A lone tryptophan, set in a helix among polar and aliphatic neighbors, marks this site on a LuxR-family transcriptional regulator. The binder is an antibody Fv. All structures here are models, and the effects on binding are estimates drawn from them, untested by experiment.

Target sequence: MRRGDHAARAHDRRTGAMSAVTSAVTPREREIIGWMAQGKTAAEIGTILGISPITVNTHISNAKAKLGVFKETALVAAALRNGIIR

Starting Fv: VH: EVQLVESGGGLVQPGGSLRLSCAASGFTSNIDYMHWVRQAPGKGLEWVASISLFFGWTYYADSVKGRFTISADTSKNTAYLQMNSLRAEDTAVYYCARDDYRGNEPLGNTIAYWGQGTLVTVSS VL: DIQMTQSPSSLSASVGDRVTITCRASQSIDNALAWYQQKPGKAPKLLIYSASSLQSGVPSRFSGSRSGTDFTLTISSLQPEDFATYYCQQYYDTPYTFGQGTKVEIK

The two are predicted to dock like this:
Amino acid sequence: MRRGDHAARAHDRRTGAMSAVTSAVTPREREIIGWMAQGKTAAEIGTILGISPITVNTHISNAKAKLGVFKETALVAAALRNGIIR
Amino acid sequence: EVQLVESGGGLVQPGGSLRLSCAASGFTSNIDYMHWVRQAPGKGLEWVASISLFFGWTYYADSVKGRFTISADTSKNTAYLQMNSLRAEDTAVYYCARDDYRGNEPLGNTIAYWGQGTLVTVSS
Amino acid sequence: DIQMTQSPSSLSASVGDRVTITCRASQSIDNALAWYQQKPGKAPKLLIYSASSLQSGVPSRFSGSRSGTDFTLTISSLQPEDFATYYCQQYYDTPYTFGQGTKVEIK
Repeated sequence: MRRGDHAARAHDRRTGAMSAVTSAVTPREREIIGWMAQGKTAAEIGTILGISPITVNTHISNAKAKLGVFKETALVAAALRNGIIR
Repeated sequence: EVQLVESGGGLVQPGGSLRLSCAASGFTSNIDYMHWVRQAPGKGLEWVASISLFFGWTYYADSVKGRFTISADTSKNTAYLQMNSLRAEDTAVYYCARDDYRGNEPLGNTIAYWGQGTLVTVSS
Repeated sequence: DIQMTQSPSSLSASVGDRVTITCRASQSIDNALAWYQQKPGKAPKLLIYSASSLQSGVPSRFSGSRSGTDFTLTISSLQPEDFATYYCQQYYDTPYTFGQGTKVEIK
């Protein structure tokens, strides 16, 4: 939820927010999602990218928030649907 | 052992073009990233561009976006930087660089290997 | 874009001095920060990665630390070969950005 306490819920915000959130996924988040889709663990991704697994997990969390999902499998699926990865 | 050798630098007039090459040896995987980093005379380091060898995705600094194109030919172990619409502020030593990956050492996108640099001078 | 504010821009020190150099990130970058040393006419050399991990072959007098978005490179006892320019760089996200550099000179 963005800082908003309006009673109007998600469907209008979500349509605009989905577009804005999709365009706000960072290149590093895209890279990490790409490796997740290849079956890599956070530790393996950290080795590939030269960053700690903690940092990988931070990027995953940020990407999940941007795409409005709670699970890594949903993150990969959402990224595929939105053309963020192939 | 990884070795990077840049070539293609030189003197060019504003508006001109150059293509830099980075011949790499000792790569064992296509999952590594290649980078170009530049340094204007007497100035600091500036990241220019990166390419993911596995995905083929490219990334650019705003200062060069639309003018420079990074690419790679994995069959020749060579990365390239095509520089178009060159400006005086593009004058710099251009380093080819790559992250390091050693099985149990997470040195990826930290730039551990650097070439010797090639000078690009943009001057009328 | 993530800005890296490095300070000081230069410093003068004597052999044996303790030297500290700082970088501040404009947003959280977790520990995705590297420190480089560069001598005139040479390519940069990686010293520290992941904010505090010492690169192989780098002397133990070099150390890195993080407090929130503030990062520090420390040289515990400066040696003659340590007179150089030092850069921090974030690799949390592109564009990967460097600090402006700190030149360490002989006093």

Numbering runs sequentially along each chain. Binder residues carry VH or VL, and unprefixed residues belong to the target. Each step modifies the incumbent, the best design so far.

## Step 1: VH 105 and 106

VH E105R and VH P106K enter CDR-H3 together, and predicted binding is stronger. The starting Fv cannot be placed reliably on the target, whereas this variant settles with both new residues grazing Thr47. Such light contact explains little. The added positive charge or the removal of proline's backbone constraint may matter, but the two substitutions are not separated. Both carry forward.

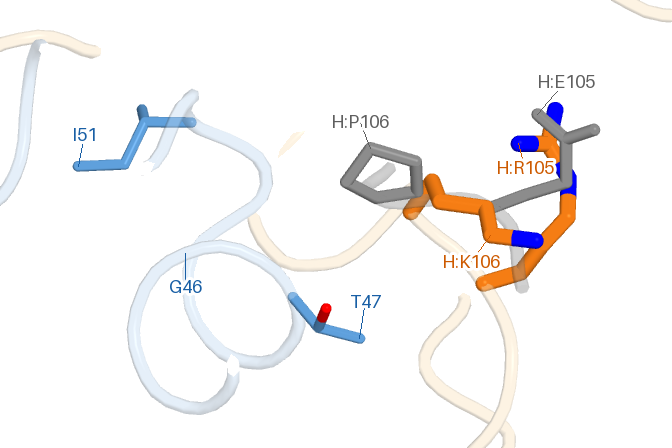
VH E105R and VH P106K near Gly46, Thr47 and Ile51, with old side chains in gray, new ones in orange and target residues in blue. These views use one predicted model apiece and draw its polar contacts as dashes; some don't hold up in repeat predictions, and the text doesn't count them.

## Step 2: VH 108, VL 50 and 93

The combination of VH G108P, VL S50G and VL D93S is computed to be unfavorable. In the incumbent, VH Gly108 in CDR-H3 makes a backbone-to-backbone hydrogen bond with Gly50, which VL Ser50 in CDR-L2 brushes. VL Asp93 in CDR-L3 hydrogen-bonds to Thr26 and the Arg28 backbone while resting against Arg28. The variant has no dependable pose. Proline lacks an amide hydrogen and serine is shorter than aspartate, so either could disrupt these bonds. The incumbent stays.

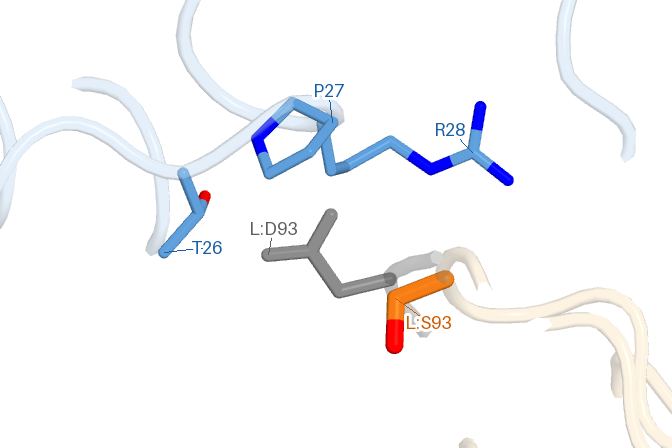
VL D93S beside Thr26, Pro27 and Arg28.

## Step 3: VH 104 and 109

With VH N104P and VH N109S in CDR-H3, predicted binding is stronger. VH Asn104 has no lasting contact, while the proline lightly meets Glu44 and Thr47. VH Ser109 trades the asparagine's packing against Leu49 for a glancing touch on Gly50, and VH Leu107 now lies against Gly50 too. A better-seated loop is a plausible reason. This variant becomes the incumbent.

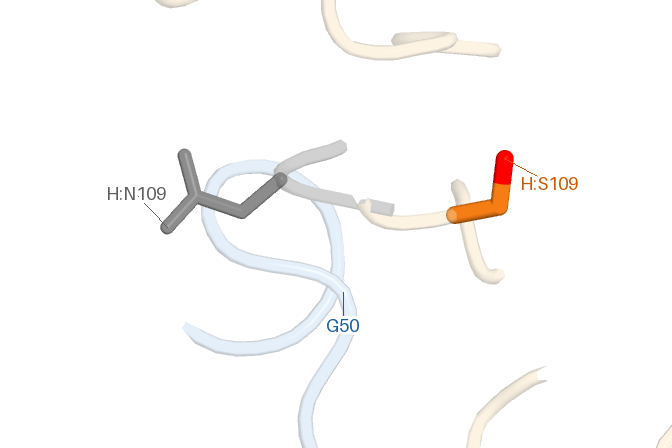
VH N109S near Gly50, with the old binder laid onto the new pose.

## Step 4: VH 54 and 107, VL 93

VH F54D, VH L107H and VL D93N make predicted binding far weaker. The incumbent's VH Phe54, in CDR-H2, lies against Trp35 and Gln38, where a small, charged aspartate is probably a poor replacement. The other substitutions alter the residue covering Gly50 and the one bonding to Thr26 and Arg28. With the pose now uncertain, blame cannot be assigned, and none is kept.

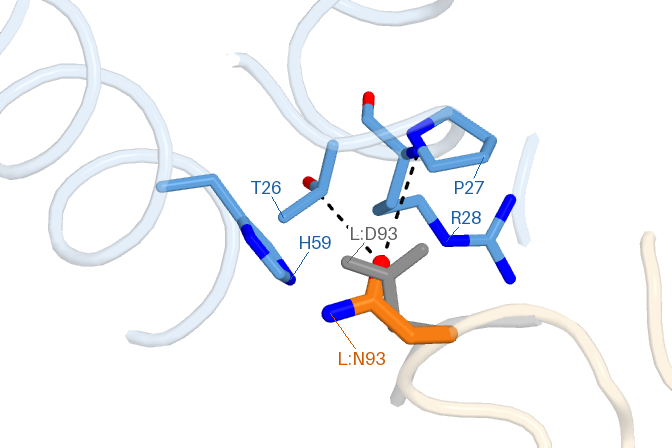
VL D93N with Thr26, Pro27, Arg28 and His59.

## Step 5: VH 54 and 103

Pairing VH F54W with VH G103R is computed to be unfavorable. VH Trp54 still meets Trp35 but loses the phenylalanine's contact with Gln38. In CDR-H3, the backbone hydrogen bond from VH Gly103 to Thr47 disappears, and the arginine finds no stable partner. VH Leu107 also leaves Gly50. Either larger side chain may fit poorly, and the incumbent stands.

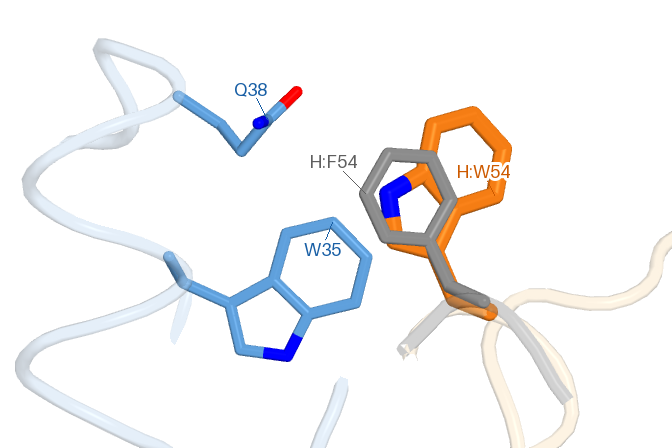
VH F54W beside Trp35 and Gln38.

## Step 6: VL 30 and 92

After VL D30P in CDR-L1 and VL Y92M in CDR-L3, predicted binding is much weaker. Both original residues face the same target helix. VL Asp30 hydrogen-bonds to Thr55 and Thr58, while VL Tyr92 packs against Thr55 and His59 and bonds through its backbone to Arg28 and His59. The variant cannot be positioned reliably, perhaps because a polar group and a broad ring vanish together. The pair is dropped.

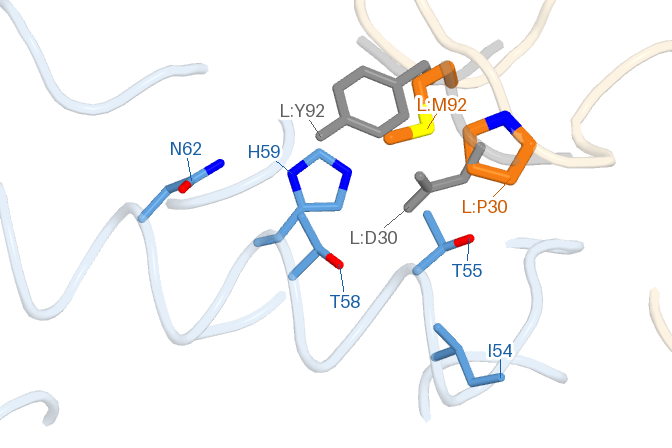
VL D30P and VL Y92M with target residues including Thr55, Thr58 and His59.

## Step 7: VH 33 and 109

VH Y33F with VH S109R is computed to be strongly unfavorable. VH Tyr33 in CDR-H1 hydrogen-bonds to Glu31 and sits against Glu31 and Leu49. Phenylalanine lacks the hydroxyl for that bond, and arginine adds bulk where VH Ser109 only skims Gly50. Either could explain why no credible pose emerges. Neither is retained.

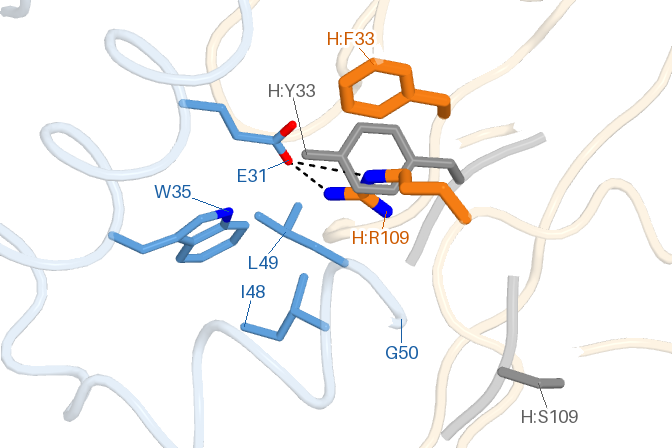
VH Y33F and VH S109R with Glu31, Trp35, Ile48, Leu49 and Gly50.

## Step 8: VH 55, VL 94

With VH F55L and VL T94P, predicted binding is far weaker. VH Phe55 in CDR-H2 covers Gly34, Trp35 and Gln38, and VL Thr94 in CDR-L3 rests on Pro27. A helical glycine leaves a shallow surface that may suit a flat ring better than leucine, while proline could distort CDR-L3. The variant's placement is too uncertain to distinguish these ideas. The incumbent is unchanged.

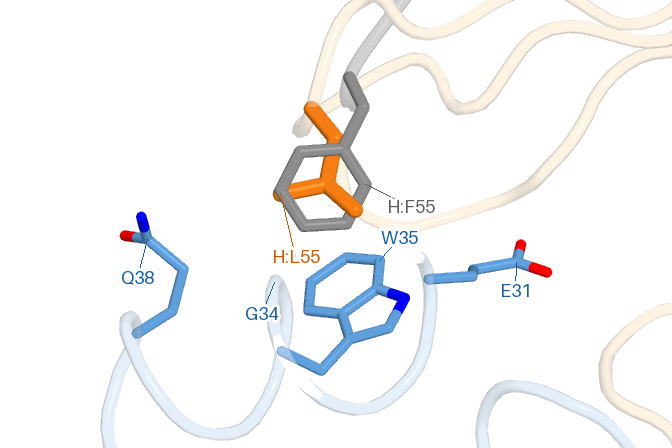
VH F55L near Glu31, Gly34, Trp35 and Gln38.

## Step 9: VL 92

VL Y92L alone is computed to be strongly unfavorable. Leucine keeps the backbone bond to Arg28 but loses the one to His59, along with the packing against Thr55 and His59. Elsewhere, VL Asp30 exchanges its bond to Thr58 for one to Ser52, VL Asp93 releases Thr26, and VH Leu107 leaves Gly50. The tyrosine appears to help seat the wider interface, and it stays.

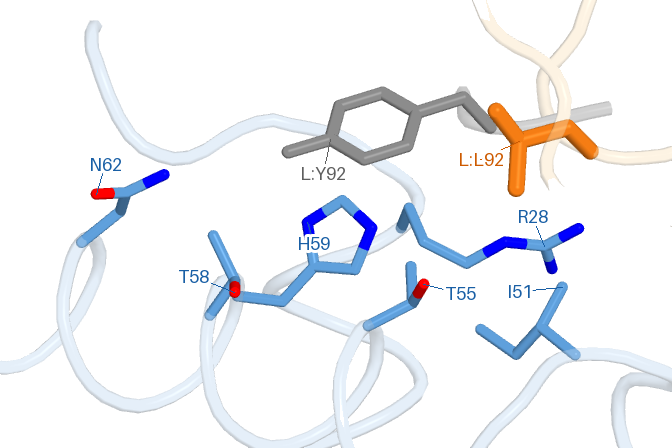
VL Y92L among target residues including Arg28, Thr55 and His59.

## Step 10: VH 59 and 109

VH Y59W and VH S109Q together give much weaker predicted binding. In CDR-H2, tryptophan preserves the packing of VH Tyr59 against Pro27 and Glu31 but not its hydrogen bond to Glu31. VH Gln109 reaches Leu49 and bonds to Arg28, as VL Tyr96 loses its own bond to that arginine.

New bonds link VH Tyr33 to Trp35 and VH Gly108 to Gly50, while VH Leu107 parts from Gly50 and VL Asp30 from Thr58. The new contacts apparently do not compensate for those displaced, and the incumbent holds.

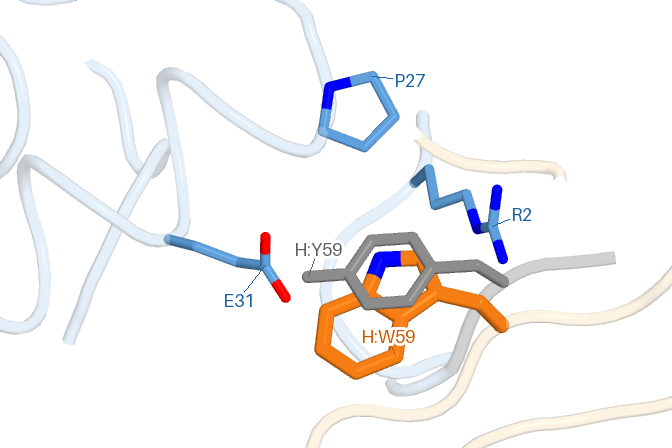
VH Y59W with Arg2, Pro27 and Glu31.

## Step 11: VL 50 and 96

VL S50T plus VL Y96E is computed to be unfavorable. Threonine brushes Gly50 just as serine does. In CDR-L3, VL Glu96 turns the tyrosine's hydrogen bond to Arg28 into a salt bridge, and VH Leu107 loses its packing against Gly50. The charge pair may not repay the cost of stripping water from a carboxylate, although the glutamate is not tested alone. Both substitutions are set aside.

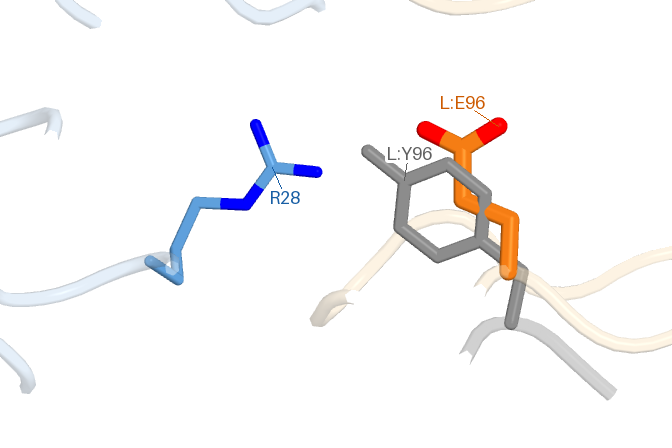
VL Y96E beside Arg28.

## Step 12: VH 57, VL 93

Following VH W57G and VL D93Q, predicted binding is far weaker. VH Trp57 in CDR-H2 spans Arg30, Glu31 and Ile85, a surface that glycine cannot cover. Glutamine lengthens and neutralizes the side chain facing Thr26 and Arg28. Both changes could contribute to the loss of a well-defined pose, and the incumbent remains.

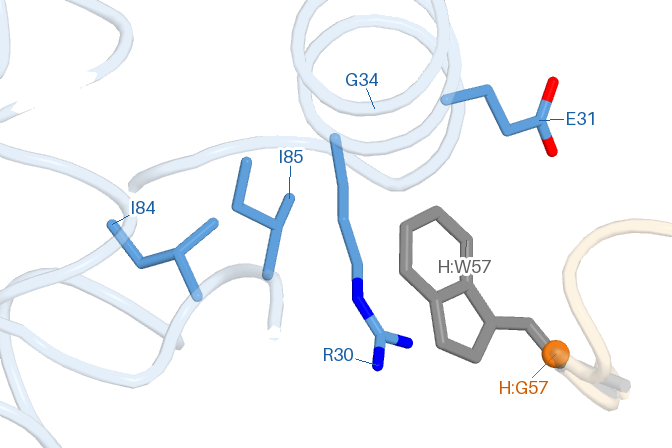
VH W57G near Arg30, Glu31, Gly34, Ile84 and Ile85, with the variant laid onto the earlier design's pose.

## Step 13: VH 54 and 107

VH F54Q and VH L107H are computed to be strongly unfavorable as a pair. More polar residues replace the hydrophobic ones lying against Trp35, Gln38 and Gly50, and the model no longer settles on a placement. This echoes step 4, but both variants contain VH His107, so neither isolates the loss of the VH Phe54 ring. Nothing carries forward.

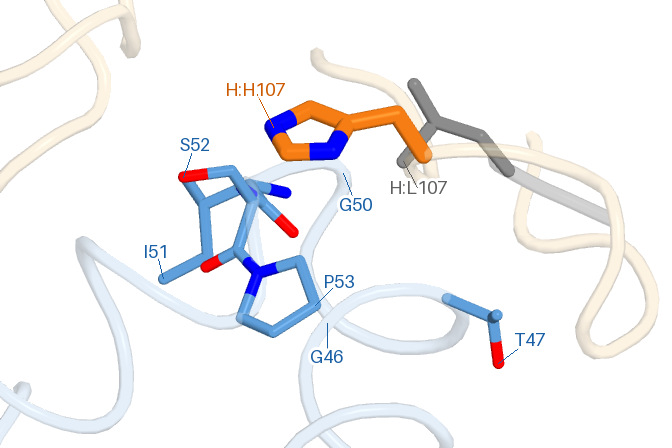
VH L107H near target residues including Gly50, Ile51 and Ser52, with the variant laid onto the earlier design's pose.

## Step 14: VL 93

With VL D93K as the only substitution, predicted binding is much weaker. Lysine loses the hydrogen bonds to Thr26 and the Arg28 backbone and merely grazes Arg28. Aspartate can accept bonds from a hydroxyl and an exposed amide at the start of this helix, whereas lysine is a donor and brings positive charge near an arginine. A preference for a short acid also fits the serine, asparagine and glutamine variants. VL Asp93 stays.

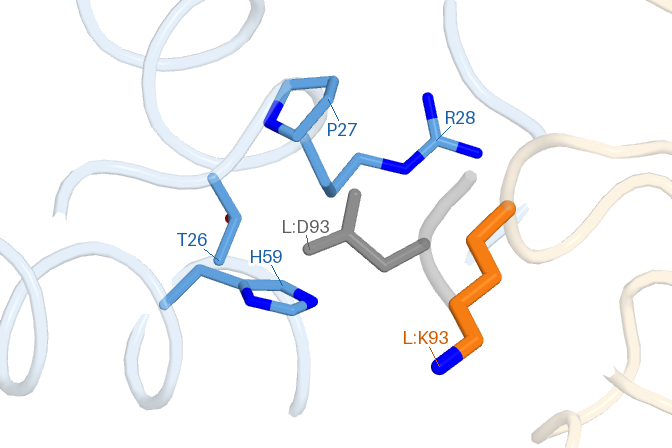
VL D93K with Thr26, Pro27, Arg28 and His59.

## Step 15: VH 33, VL 30

VH Y33N with VL D30H is computed to be favorable. VH Asn33 gives up the tyrosine's packing but keeps a hydrogen bond to Glu31, which the phenylalanine side chain of step 7 cannot offer. VL His30 retains bonding and packing at Thr55 and now rests against Thr58 instead of bonding to it. VH Trp57 also reaches Gly34, and VH Thr110 bonds to the Leu49 backbone. The gain cannot be divided between the substitutions, and both join the incumbent.

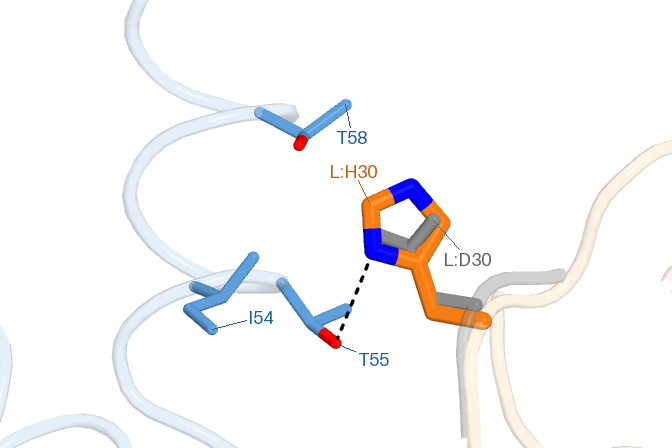
VL D30H beside Ile54, Thr55 and Thr58.

## Step 16: VH 54 and 107, VL 31

After VH F54Y, VH L107R and VL N31D, predicted binding is stronger. VH Tyr54 preserves the ring's contacts with Trp35 and Gln38 and adds a hydrogen bond to Gln38. In CDR-L1, where VL Asn31 only skims Thr55, aspartate packs against Ile51 and Ser52 and bonds to Thr55 and to the side chain and backbone of Ser52. VH Arg107 loses the leucine's packing against Gly50 and Ile51 and has no persistent contact in this model.

VL Tyr91 gains contact with Gly50. Meanwhile, VH Tyr59 stops packing against Glu31, and the bonds from VH Thr110 to Leu49 and VL His30 to Thr55 lapse. The new polar contacts plausibly outweigh these losses, and all three substitutions carry forward.

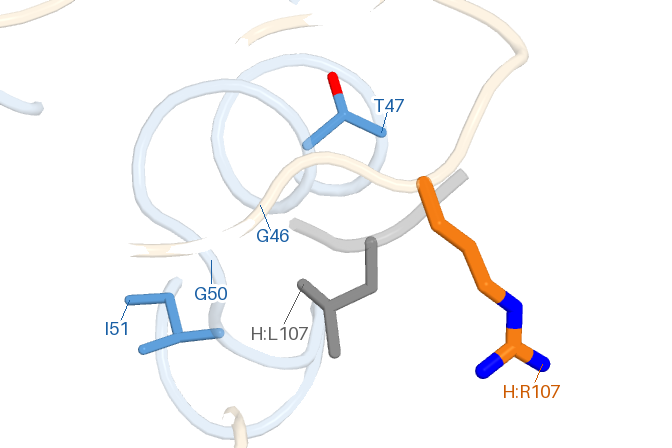
VH L107R with Gly46, Thr47, Gly50 and Ile51.

## Step 17: VH 100

VH D100N in CDR-H3 is computed to be favorable. Neither residue holds a lasting contact with the target, and elsewhere VL Asp31 loses its bond to the Ser52 side chain. The contacts do not explain the gain, though removing a charge might affect the loop indirectly. The variant becomes the incumbent.

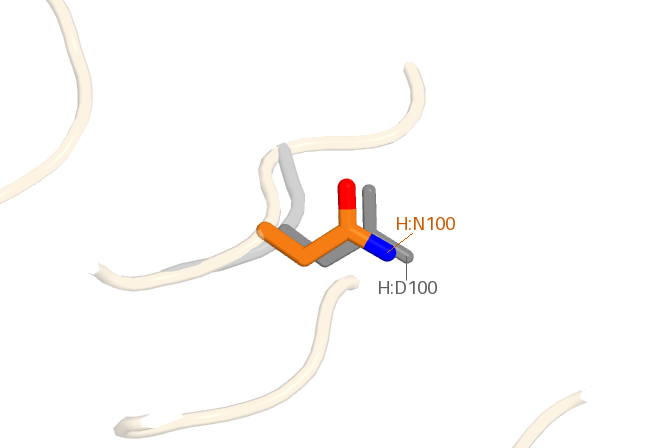
VH D100N, with no target residue close enough to be drawn.

## Step 18: VH 103

With VH G103S, predicted binding is weaker. The glycine's backbone hydrogen bond to Thr47 gives way to a faint touch. Arginine loses the same bond in step 5, suggesting that this part of CDR-H3 needs a backbone shape or close approach that a side chain hinders. The incumbent keeps its glycine.

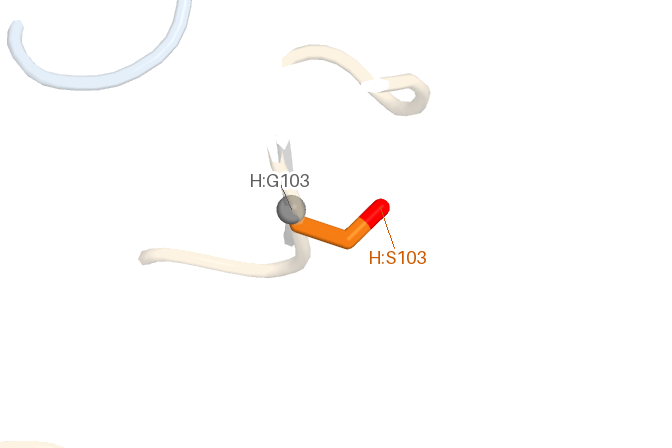
VH G103S, with no target residue near enough to appear.

## The resulting design

The best design overall is the one from step 17, with predicted binding far stronger than the start and a confidently modeled interface. It carries VH Y33N, F54Y, D100N, N104P, E105R, P106K, L107R and N109S, together with VL D30H and N31D.

Final Fv: VH: EVQLVESGGGLVQPGGSLRLSCAASGFTSNIDNMHWVRQAPGKGLEWVASISLYFGWTYYADSVKGRFTISADTSKNTAYLQMNSLRAEDTAVYYCARDNYRGPRKRGSTIAYWGQGTLVTVSS VL: DIQMTQSPSSLSASVGDRVTITCRASQSIHDALAWYQQKPGKAPKLLIYSASSLQSGVPSRFSGSRSGTDFTLTISSLQPEDFATYYCQQYYDTPYTFGQGTKVEIK

In its model, VH Arg107 does lie against Gly50, Ile51 and Ser52, and VH Gly108 makes a backbone-to-backbone bond with Thr47.

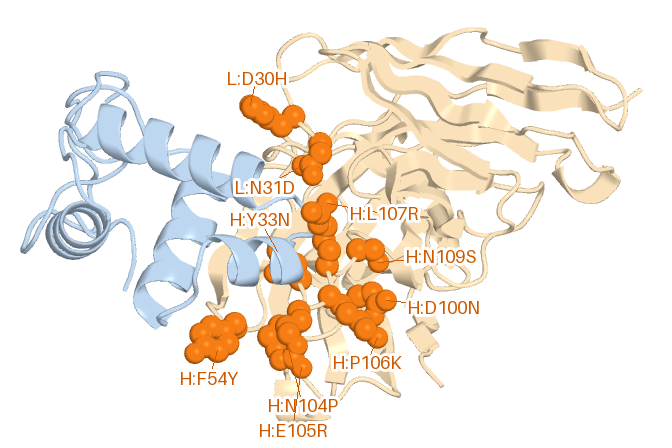
The whole final complex, with the target in pale blue, the binder in pale orange and side chains that differ from the start as orange spheres.

## What this target wants

The predictions most clearly favor a short acid at VL 93 facing Thr26 and Arg28, tyrosine at VL 92 against Thr55 and His59, and glycine at VH 103 beside Thr47. Single substitutions support each, as they do asparagine over aspartate at VH 100. VL Tyr91 and VL Tyr96 complete the modeled hydrogen bonding around Arg28.

On the less direct evidence of combined substitutions, they favor an aromatic CDR-H2 along the Trp35 helix: VH Tyr54, VH Phe55, VH Trp57 and VH Tyr59. They also favor a hydrogen-bond donor at VH 33 for Glu31, histidine at VL 30 against Thr55 and Thr58, and aspartate at VL 31 near Ser52.

The models argue against lysine at VL 93, leucine at VL 92 and adding a side chain at VH 103. More tentatively, they discourage removing the CDR-H2 rings, enlarging VH 54 or VH 59 to tryptophan, placing long side chains at VH 109, and trading VL Tyr96 for a salt bridge to Arg28.